Side-chain choices in a minibinder for an Enterococcus BRCT domain-containing protein

Target sequence: MRTEVEFVVFTGSLSSMTRKRAQALVTGVGWNVQYTVTKQTTLLVVGSHQTKLMDSLDQSRKKLTSLALQREGQNIQFLSEKEFLGKIKQCVEQLYQSCL

Starting binder, 91 residues: ITRRQARLLLQFLDFVETLALALLEMAEPGEGELKRLVRRFIRYLRRVMRMARAGMSQRAYRRHLQETREDFDYVFDMIIRKYEERERRAS

The two are predicted to dock like this:
């Protein structure tokens, strides 16, 4: 179906759905959910909404860690919420094609 | 249908149901019509999932796959529109 598996970290709040539901979509397409940025991480999904100071600090830490790993050569892509939704649509279309 | 077809269809239906549930959560209190439509769609998806587990003909497989794809396009478009509306309100 697909040749590449993503390892996804979420930071911040999404407008379209809960984090739990977004994580269910990630596992549904065969990707892996991670709760912290690691050397395996390939995608950081950056939500646009922060309502608490501690959540804002966590988002900053994840971004800084991801940037440091990128400087070391790790292939991490930053995604906006809209870009995440676009990737999800692409995956559903591939899954639909597999059903044909 | 084959076991592979059933597995792939169930994966696809489960994914579409997850998106439909997200749309239901995004619906505003004054959007009762939308909520009713999405709930009816979720019931349909769950019925097809039960049929897929029990087995279905190749004709039923193709029919439900096509119908679900069309409904997915609607659901996803609505999610995007509501996401964009919420982003405008937040900015």
């Amino acid at each position: 179906m697909r040749t590449e598996v993503e390892f996804v970290v979420f930071t911040g709040s999404l407008s379209s759905m809960t984090r739990k539901r977004a994580q269910a979509l990630v596992t549904g397409v065969g990707w892996n959910v991670q709760y912290t940025v690691t050397k395996q991480t390939t995608l950081l999904v950056v939500g646009s909404h922060q309502t608490k100071l501690m959540d804002s600090l966590d988002q900053s830490r994840k971004k800084l860690t991801s940037l440091a790993l990128q400087r070391e050569g790790q292939n991490i892509q930053f995604l906006s919420e809209k870009e995440f939704l676009g990737k999800i649509k692409q995956c559903v279309e591939q899954l639909y094609q597999s059903c044909l | 249908i084959t076991r592979r077809q059933a597995r792939l269809l169930l994966q696809f239906l489960d994914f579409v149901e997850t998106l439909a549930l997200a749309l239901l959560e995004m619906a505003e209190p004054g959007e009762g019509e939308l909520k009713r439509l999405v709930r009816r769609f979720i019931r349909y998806l769950r019925r097809v999932m039960r049929m897929a587990r029990a087995g279905m003909s190749q004709r039923a497989y193709r029919r439900h796959l096509q119908e679900t794809r069309e409904d997915f396009d609607y659901v996803f478009d609505m999610i995007i529109r509501k996401y964009e509306e919420r982003e405008r309100r937040a900015s």

The site on this BRCT domain-containing protein is mostly helical. It includes nonpolar L25, V29, L85, V92 and L95, aromatic Y96, charged R21, E81, K82 and E93, and a loop carrying S15, S16 and M17. The binder faces it with helices 1 and 3. All structures and outcomes here are computed, and none has been checked by experiment. Each mutation is made in the running best, initially the starting binder.

Does L65F, in helix 3, undermine what the running best already does well?

Result: Yes, predicted binding weakens. Both leucine and phenylalanine rest against target Y96 and C99, but binder Y61 loses its contact with C99, including a backbone hydrogen bond. The larger ring may disturb its neighbours.

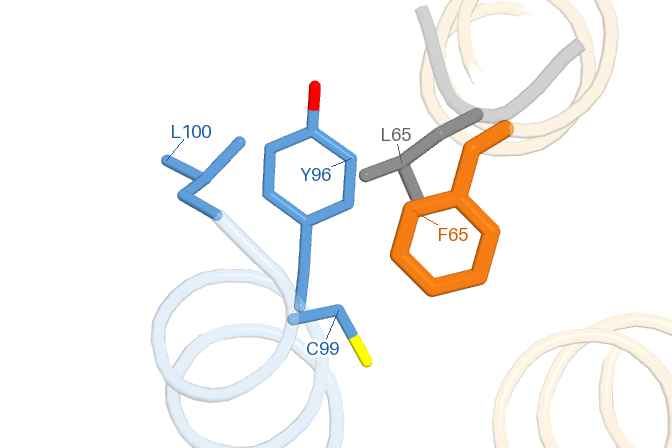
L65F beside target Y96, C99 and L100, with the old side chain gray, the new one orange and target residues blue. Throughout, dashed lines are the polar contacts of just the one model drawn; only those that persist from model to model count as bonds in the text.

Is the binder improved by A22I, in helix 1?

Result: It appears so in the prediction, and A22I is carried forward. Alanine only grazes the target, whereas isoleucine nestles against its M17, R21 and L25. The branched hydrocarbon probably fills space that a methyl group leaves empty.

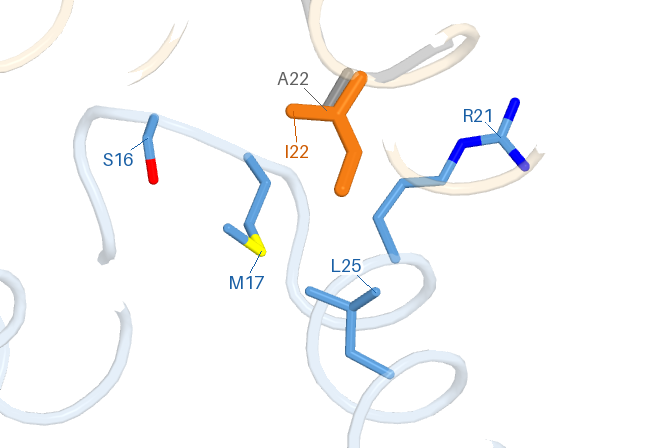
A22I with target S16, M17, R21 and L25.

Does L65Y render the binder less effective?

Result: Yes, it is predicted to be far less effective. Tyrosine still meets target Y96 and C99, but binder Y61 loses its hydrogen bond to C99, and binder Q11 leaves target L95. Both aromatic replacements cost that hydrogen bond, suggesting that leucine's size suits this spot.

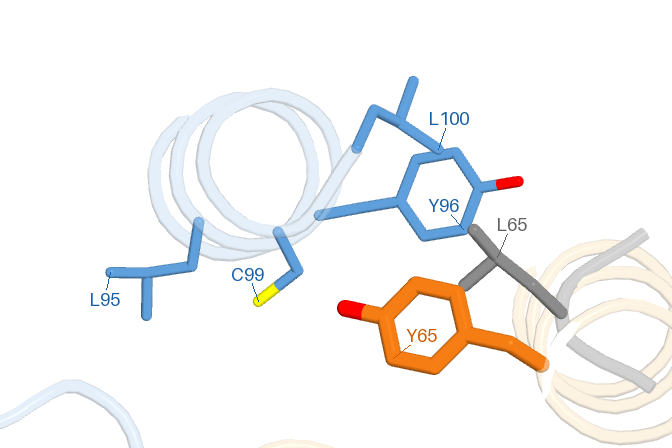
L65Y with target L95, Y96, C99 and L100.

Does F12M, in helix 1, undermine the running best?

Result: Yes, modelled binding suffers. Methionine keeps phenylalanine's contacts with target V92, L95 and Y96, but binder L19 and Y61 lose packing against target L25 and C99, respectively. A rigid ring may seat the binder better than a flexible chain.

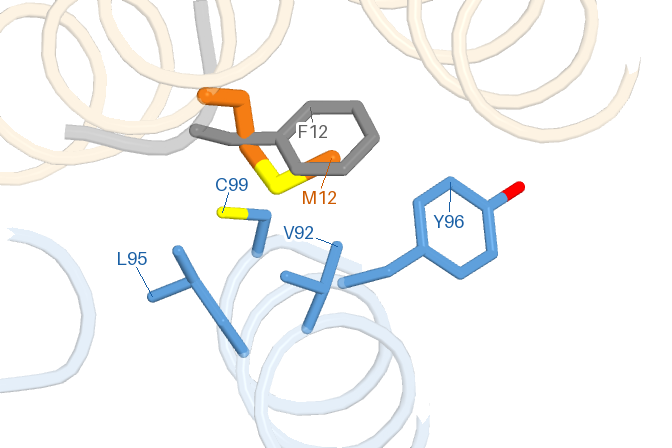
F12M with target V92, L95, Y96 and C99.

Is the binder improved by Q11F, in helix 1?

Result: It appears not; predicted binding worsens greatly. Phenylalanine touches target G28 and L95 but cannot replace glutamine's hydrogen bond to the G28 backbone. Binder T18 and L19 also leave target L25, so the amide may help position the helix.

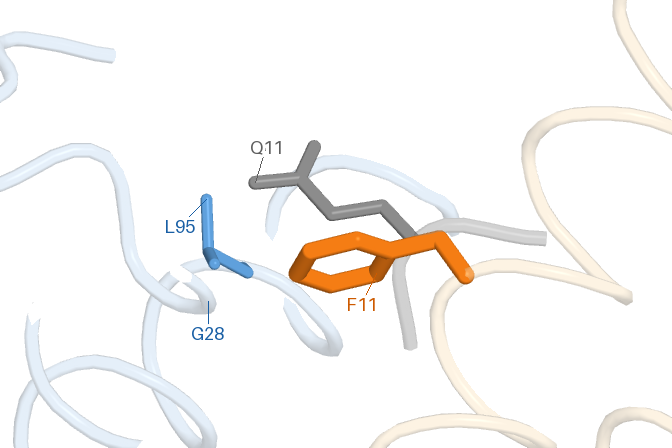
Q11F with target G28 and L95.

Does R86Y, in helix 3, make the binder less effective?

Result: Yes, less effective by prediction. Arginine donates a hydrogen bond to the backbone of target S15, while tyrosine merely leans on that residue. This loop seems to prefer the polar interaction.

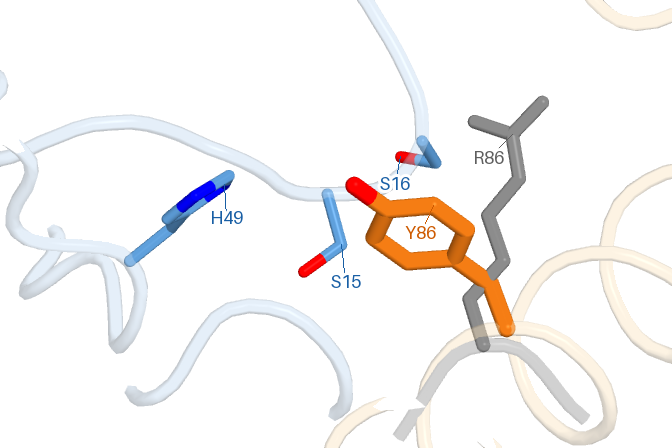
R86Y with target S15, S16 and H49.

Does I22M undermine what the running best does well?

Result: Yes, computed binding declines. Isoleucine reaches target M17, R21 and L25, whereas methionine keeps only M17. Hydrophobicity alone seems insufficient, and the branched shape probably matters.

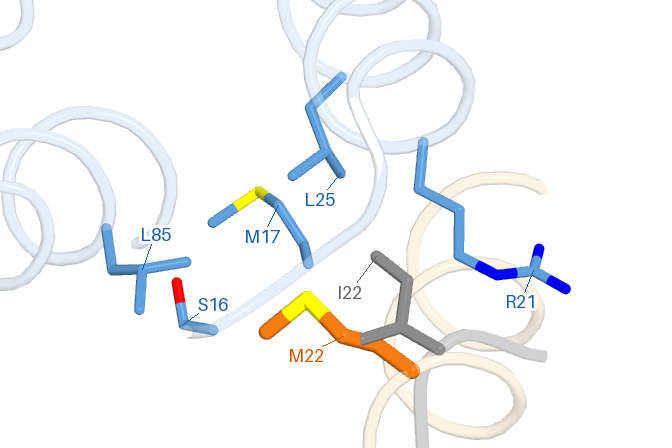
I22M with target S16, M17, R21, L25 and L85.

Is the binder improved by E25I, in helix 1?

Result: It appears not; binding is predicted to be much worse. Glutamate forms a salt bridge with target R21, which uncharged isoleucine hardly reaches. Binder Q11 also loses its hydrogen bond to target G28, suggesting that the charge pair steadies more than its own surroundings.

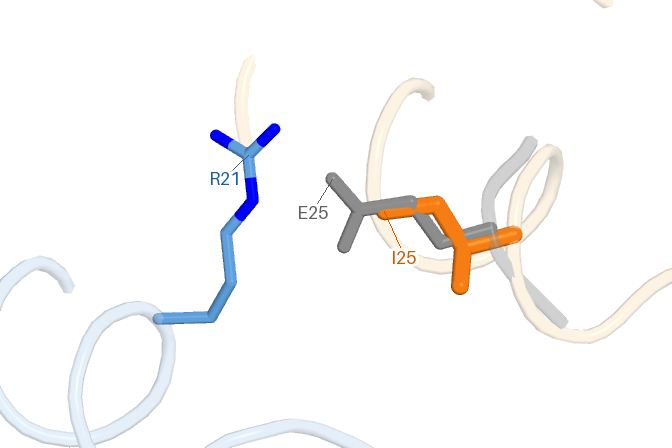
E25I with target R21.

Does Y83R, in helix 3, render the binder less effective?

Result: Yes, modelled binding is poorer. Arginine gains a salt bridge with target E81 but gives up tyrosine's contact with target L85, and binder E84 loses its bridge to target K82. The new charge pair apparently cannot make up for the ring's broad surface.

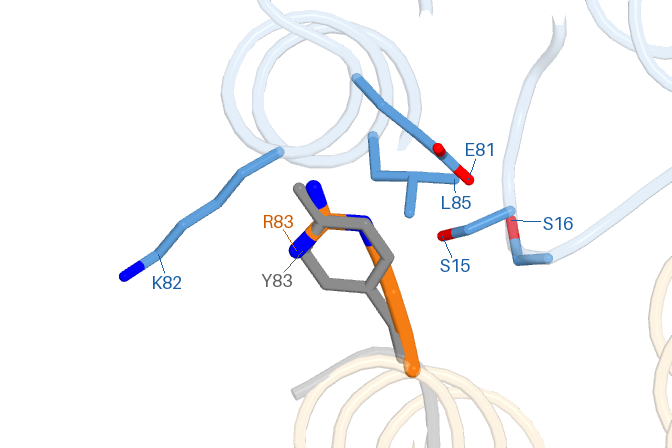
Y83R with target S15, S16, E81, K82 and L85.

Does R69K, in helix 3, undermine the running best?

Result: No, the mutant keeps pace in the prediction, though it is not adopted. Like arginine, lysine pairs with target E93 and lies against Y96. Either long, positive side chain seems adequate.

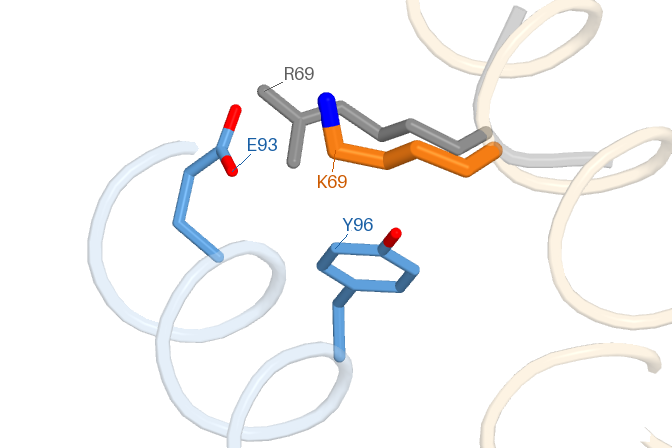
R69K with target E93 and Y96.

Is the binder improved by E87W, in helix 3?

Result: It appears not; computed binding worsens. Tryptophan removes a negative charge near target E81 and touches target S48, but sacrifices glutamate's hydrogen bond to target S15. That bond may be worth more than relief from repulsion.

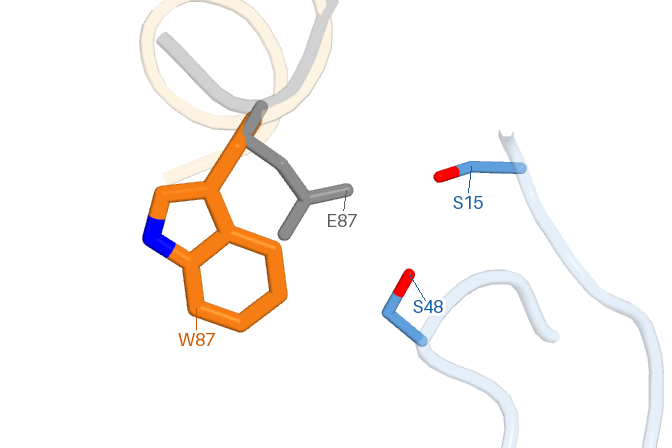
E87W with target S15 and S48.

Does E25W make the binder less effective?

Result: Yes, the predicted loss is large. Tryptophan settles against target S16 and M17 in place of R21, so the salt bridge disappears, and binder L21 loses touch with R21 too. Both hydrophobic replacements fare badly, which points to the importance of glutamate's charge.

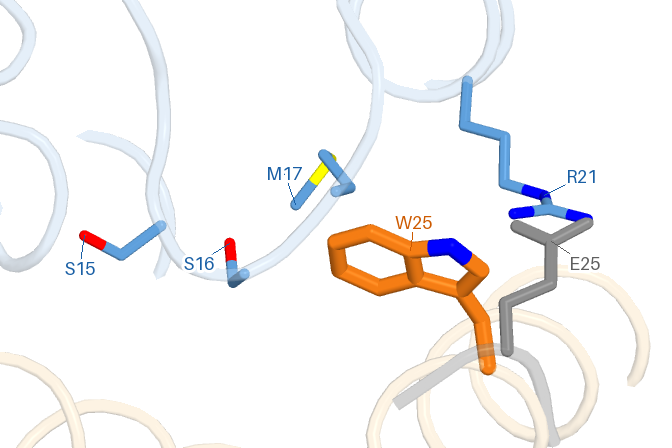
E25W with target S15, S16, M17 and R21.

Does I22Q undermine the running best?

Result: Yes, predicted binding falls sharply. Glutamine adds hydrogen bonds to target R21 and the S16 backbone but loses isoleucine's contact with target L25. Alanine and methionine miss L25 as well, so reaching this nonpolar residue may be what sets isoleucine apart.

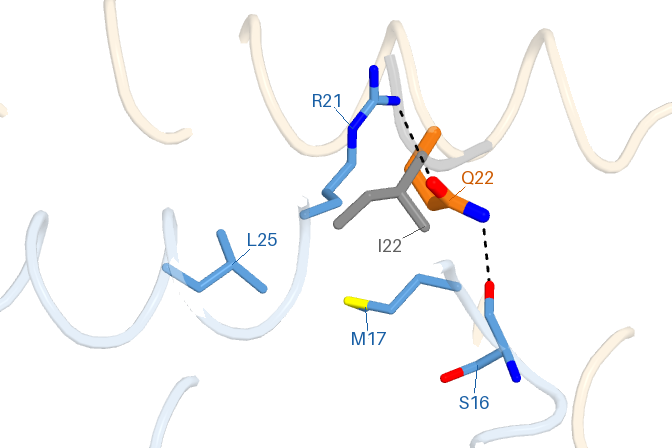
I22Q with target S16, M17, R21 and L25.

Is the binder improved by E84S, in helix 3?

Result: It appears not; predicted binding hardly changes, and E84 stays. Glutamate's salt bridge with target K82 goes, and serine finds no lasting partner. The bridge may contribute little, as is common where water competes for charged groups.

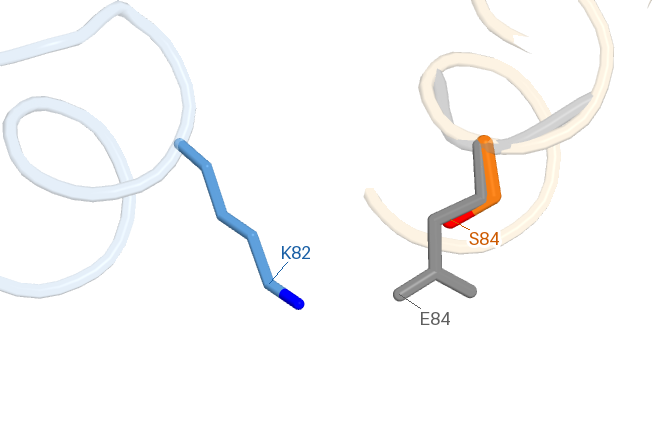
E84S with target K82.

Does I80Y, in helix 3, render the binder less effective?

Result: No; it is modelled as about equally effective, and I80 stays. The side chain trades target L85 for K82. Binder Y83 gains a hydrogen bond to the K82 backbone while binder E84 loses its salt bridge, so the changes may cancel.

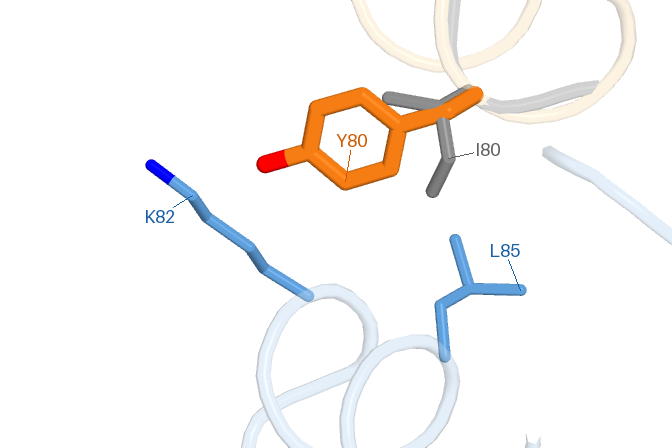
I80Y with target K82 and L85.

Does E67R, in helix 3, undermine the running best?

Result: No, predicted binding holds about level, and the mutation is not kept. Neither side chain makes a lasting contact with the target, which probably explains why reversing the charge matters so little.

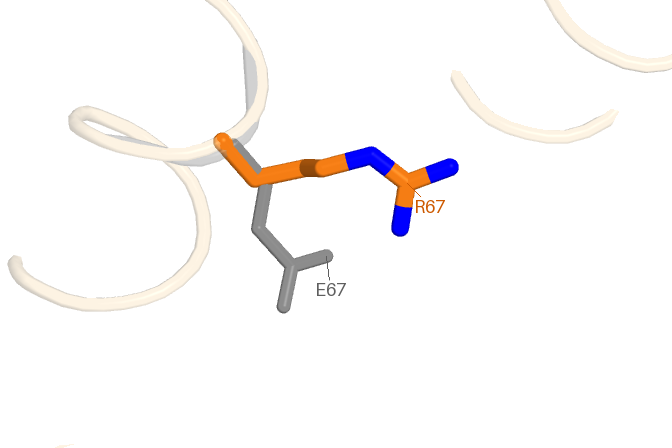
E67R, with no target residue near enough to be drawn.

Is the binder improved by M51E, in helix 2?

Result: It appears not; computed binding is much the same, and M51 stays. Neither methionine nor glutamate engages the target, consistent with a position outside the two contacting helices.

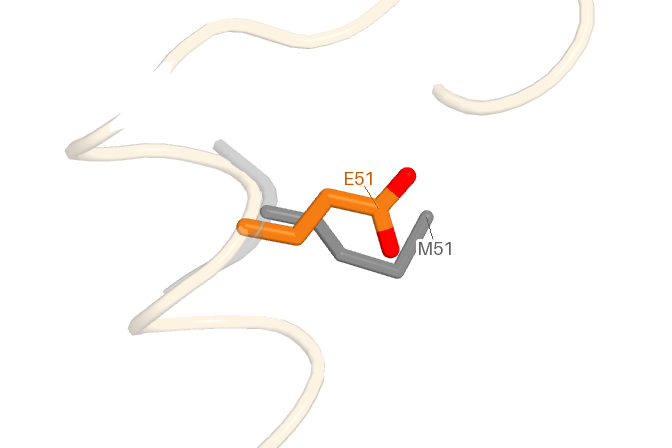
M51E, with no target residue close enough to show.

Does F15I, in helix 1, render the binder less effective?

Result: No, it is predicted to be more effective, and this mutant becomes the running best. Isoleucine keeps phenylalanine's contacts with target G28, V29 and V92 but drops L25 and I88, while binder L8 gains target L95. The contacts alone do not explain the gain, though a smaller side chain may let the helix sit more comfortably.

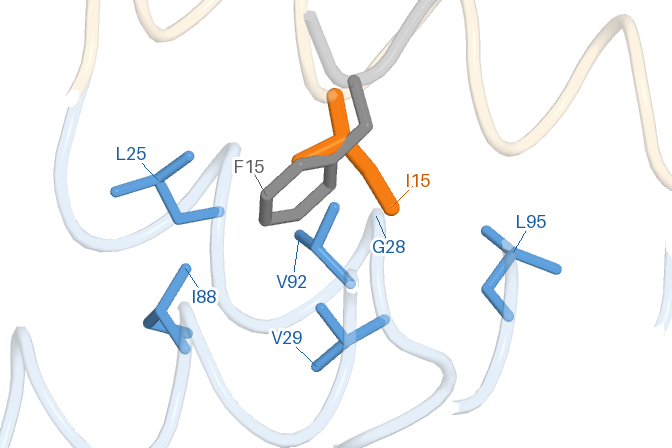
F15I with target L25, G28, V29, I88, V92 and L95.

The best design overall is A22I+F15I, with a confidently modelled interface and far better predicted binding than the starting binder.

Final sequence: ITRRQARLLLQFLDIVETLALILLEMAEPGEGELKRLVRRFIRYLRRVMRMARAGMSQRAYRRHLQETREDFDYVFDMIIRKYEERERRAS

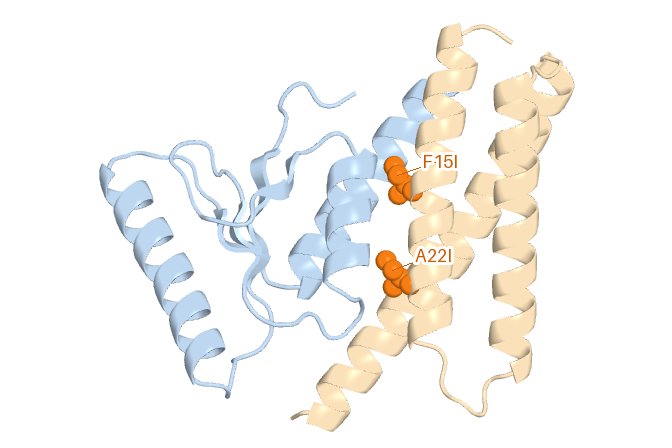
The final complex, with the target pale blue, the binder pale orange and the side chains of binder I15 and I22 as orange spheres.

The predictions favor a binder whose helix 1 offers well-fitted nonpolar side chains: isoleucine at 22 against target M17, R21 and L25, isoleucine at 15 against target G28, V29 and V92, and phenylalanine at 12 against target V92, L95 and Y96. Polar partners flank them, with binder Q11 bonding to the target G28 backbone and binder E25 pairing with target R21.

On helix 3, they favor leucine at 65 beside target Y96 and C99, tyrosine at 83 against target E81 and K82, and hydrogen bonds from binder R86 and E87 to target S15. Binder positions 51, 67, 69, 80 and 84 each tolerate the one replacement tried. The changes to avoid are aromatic rings at 65, methionine at 12 or 22, glutamine at 22, arginine at 83, and bulky hydrophobic or aromatic groups in place of the polar contacts at 11, 25, 86 and 87.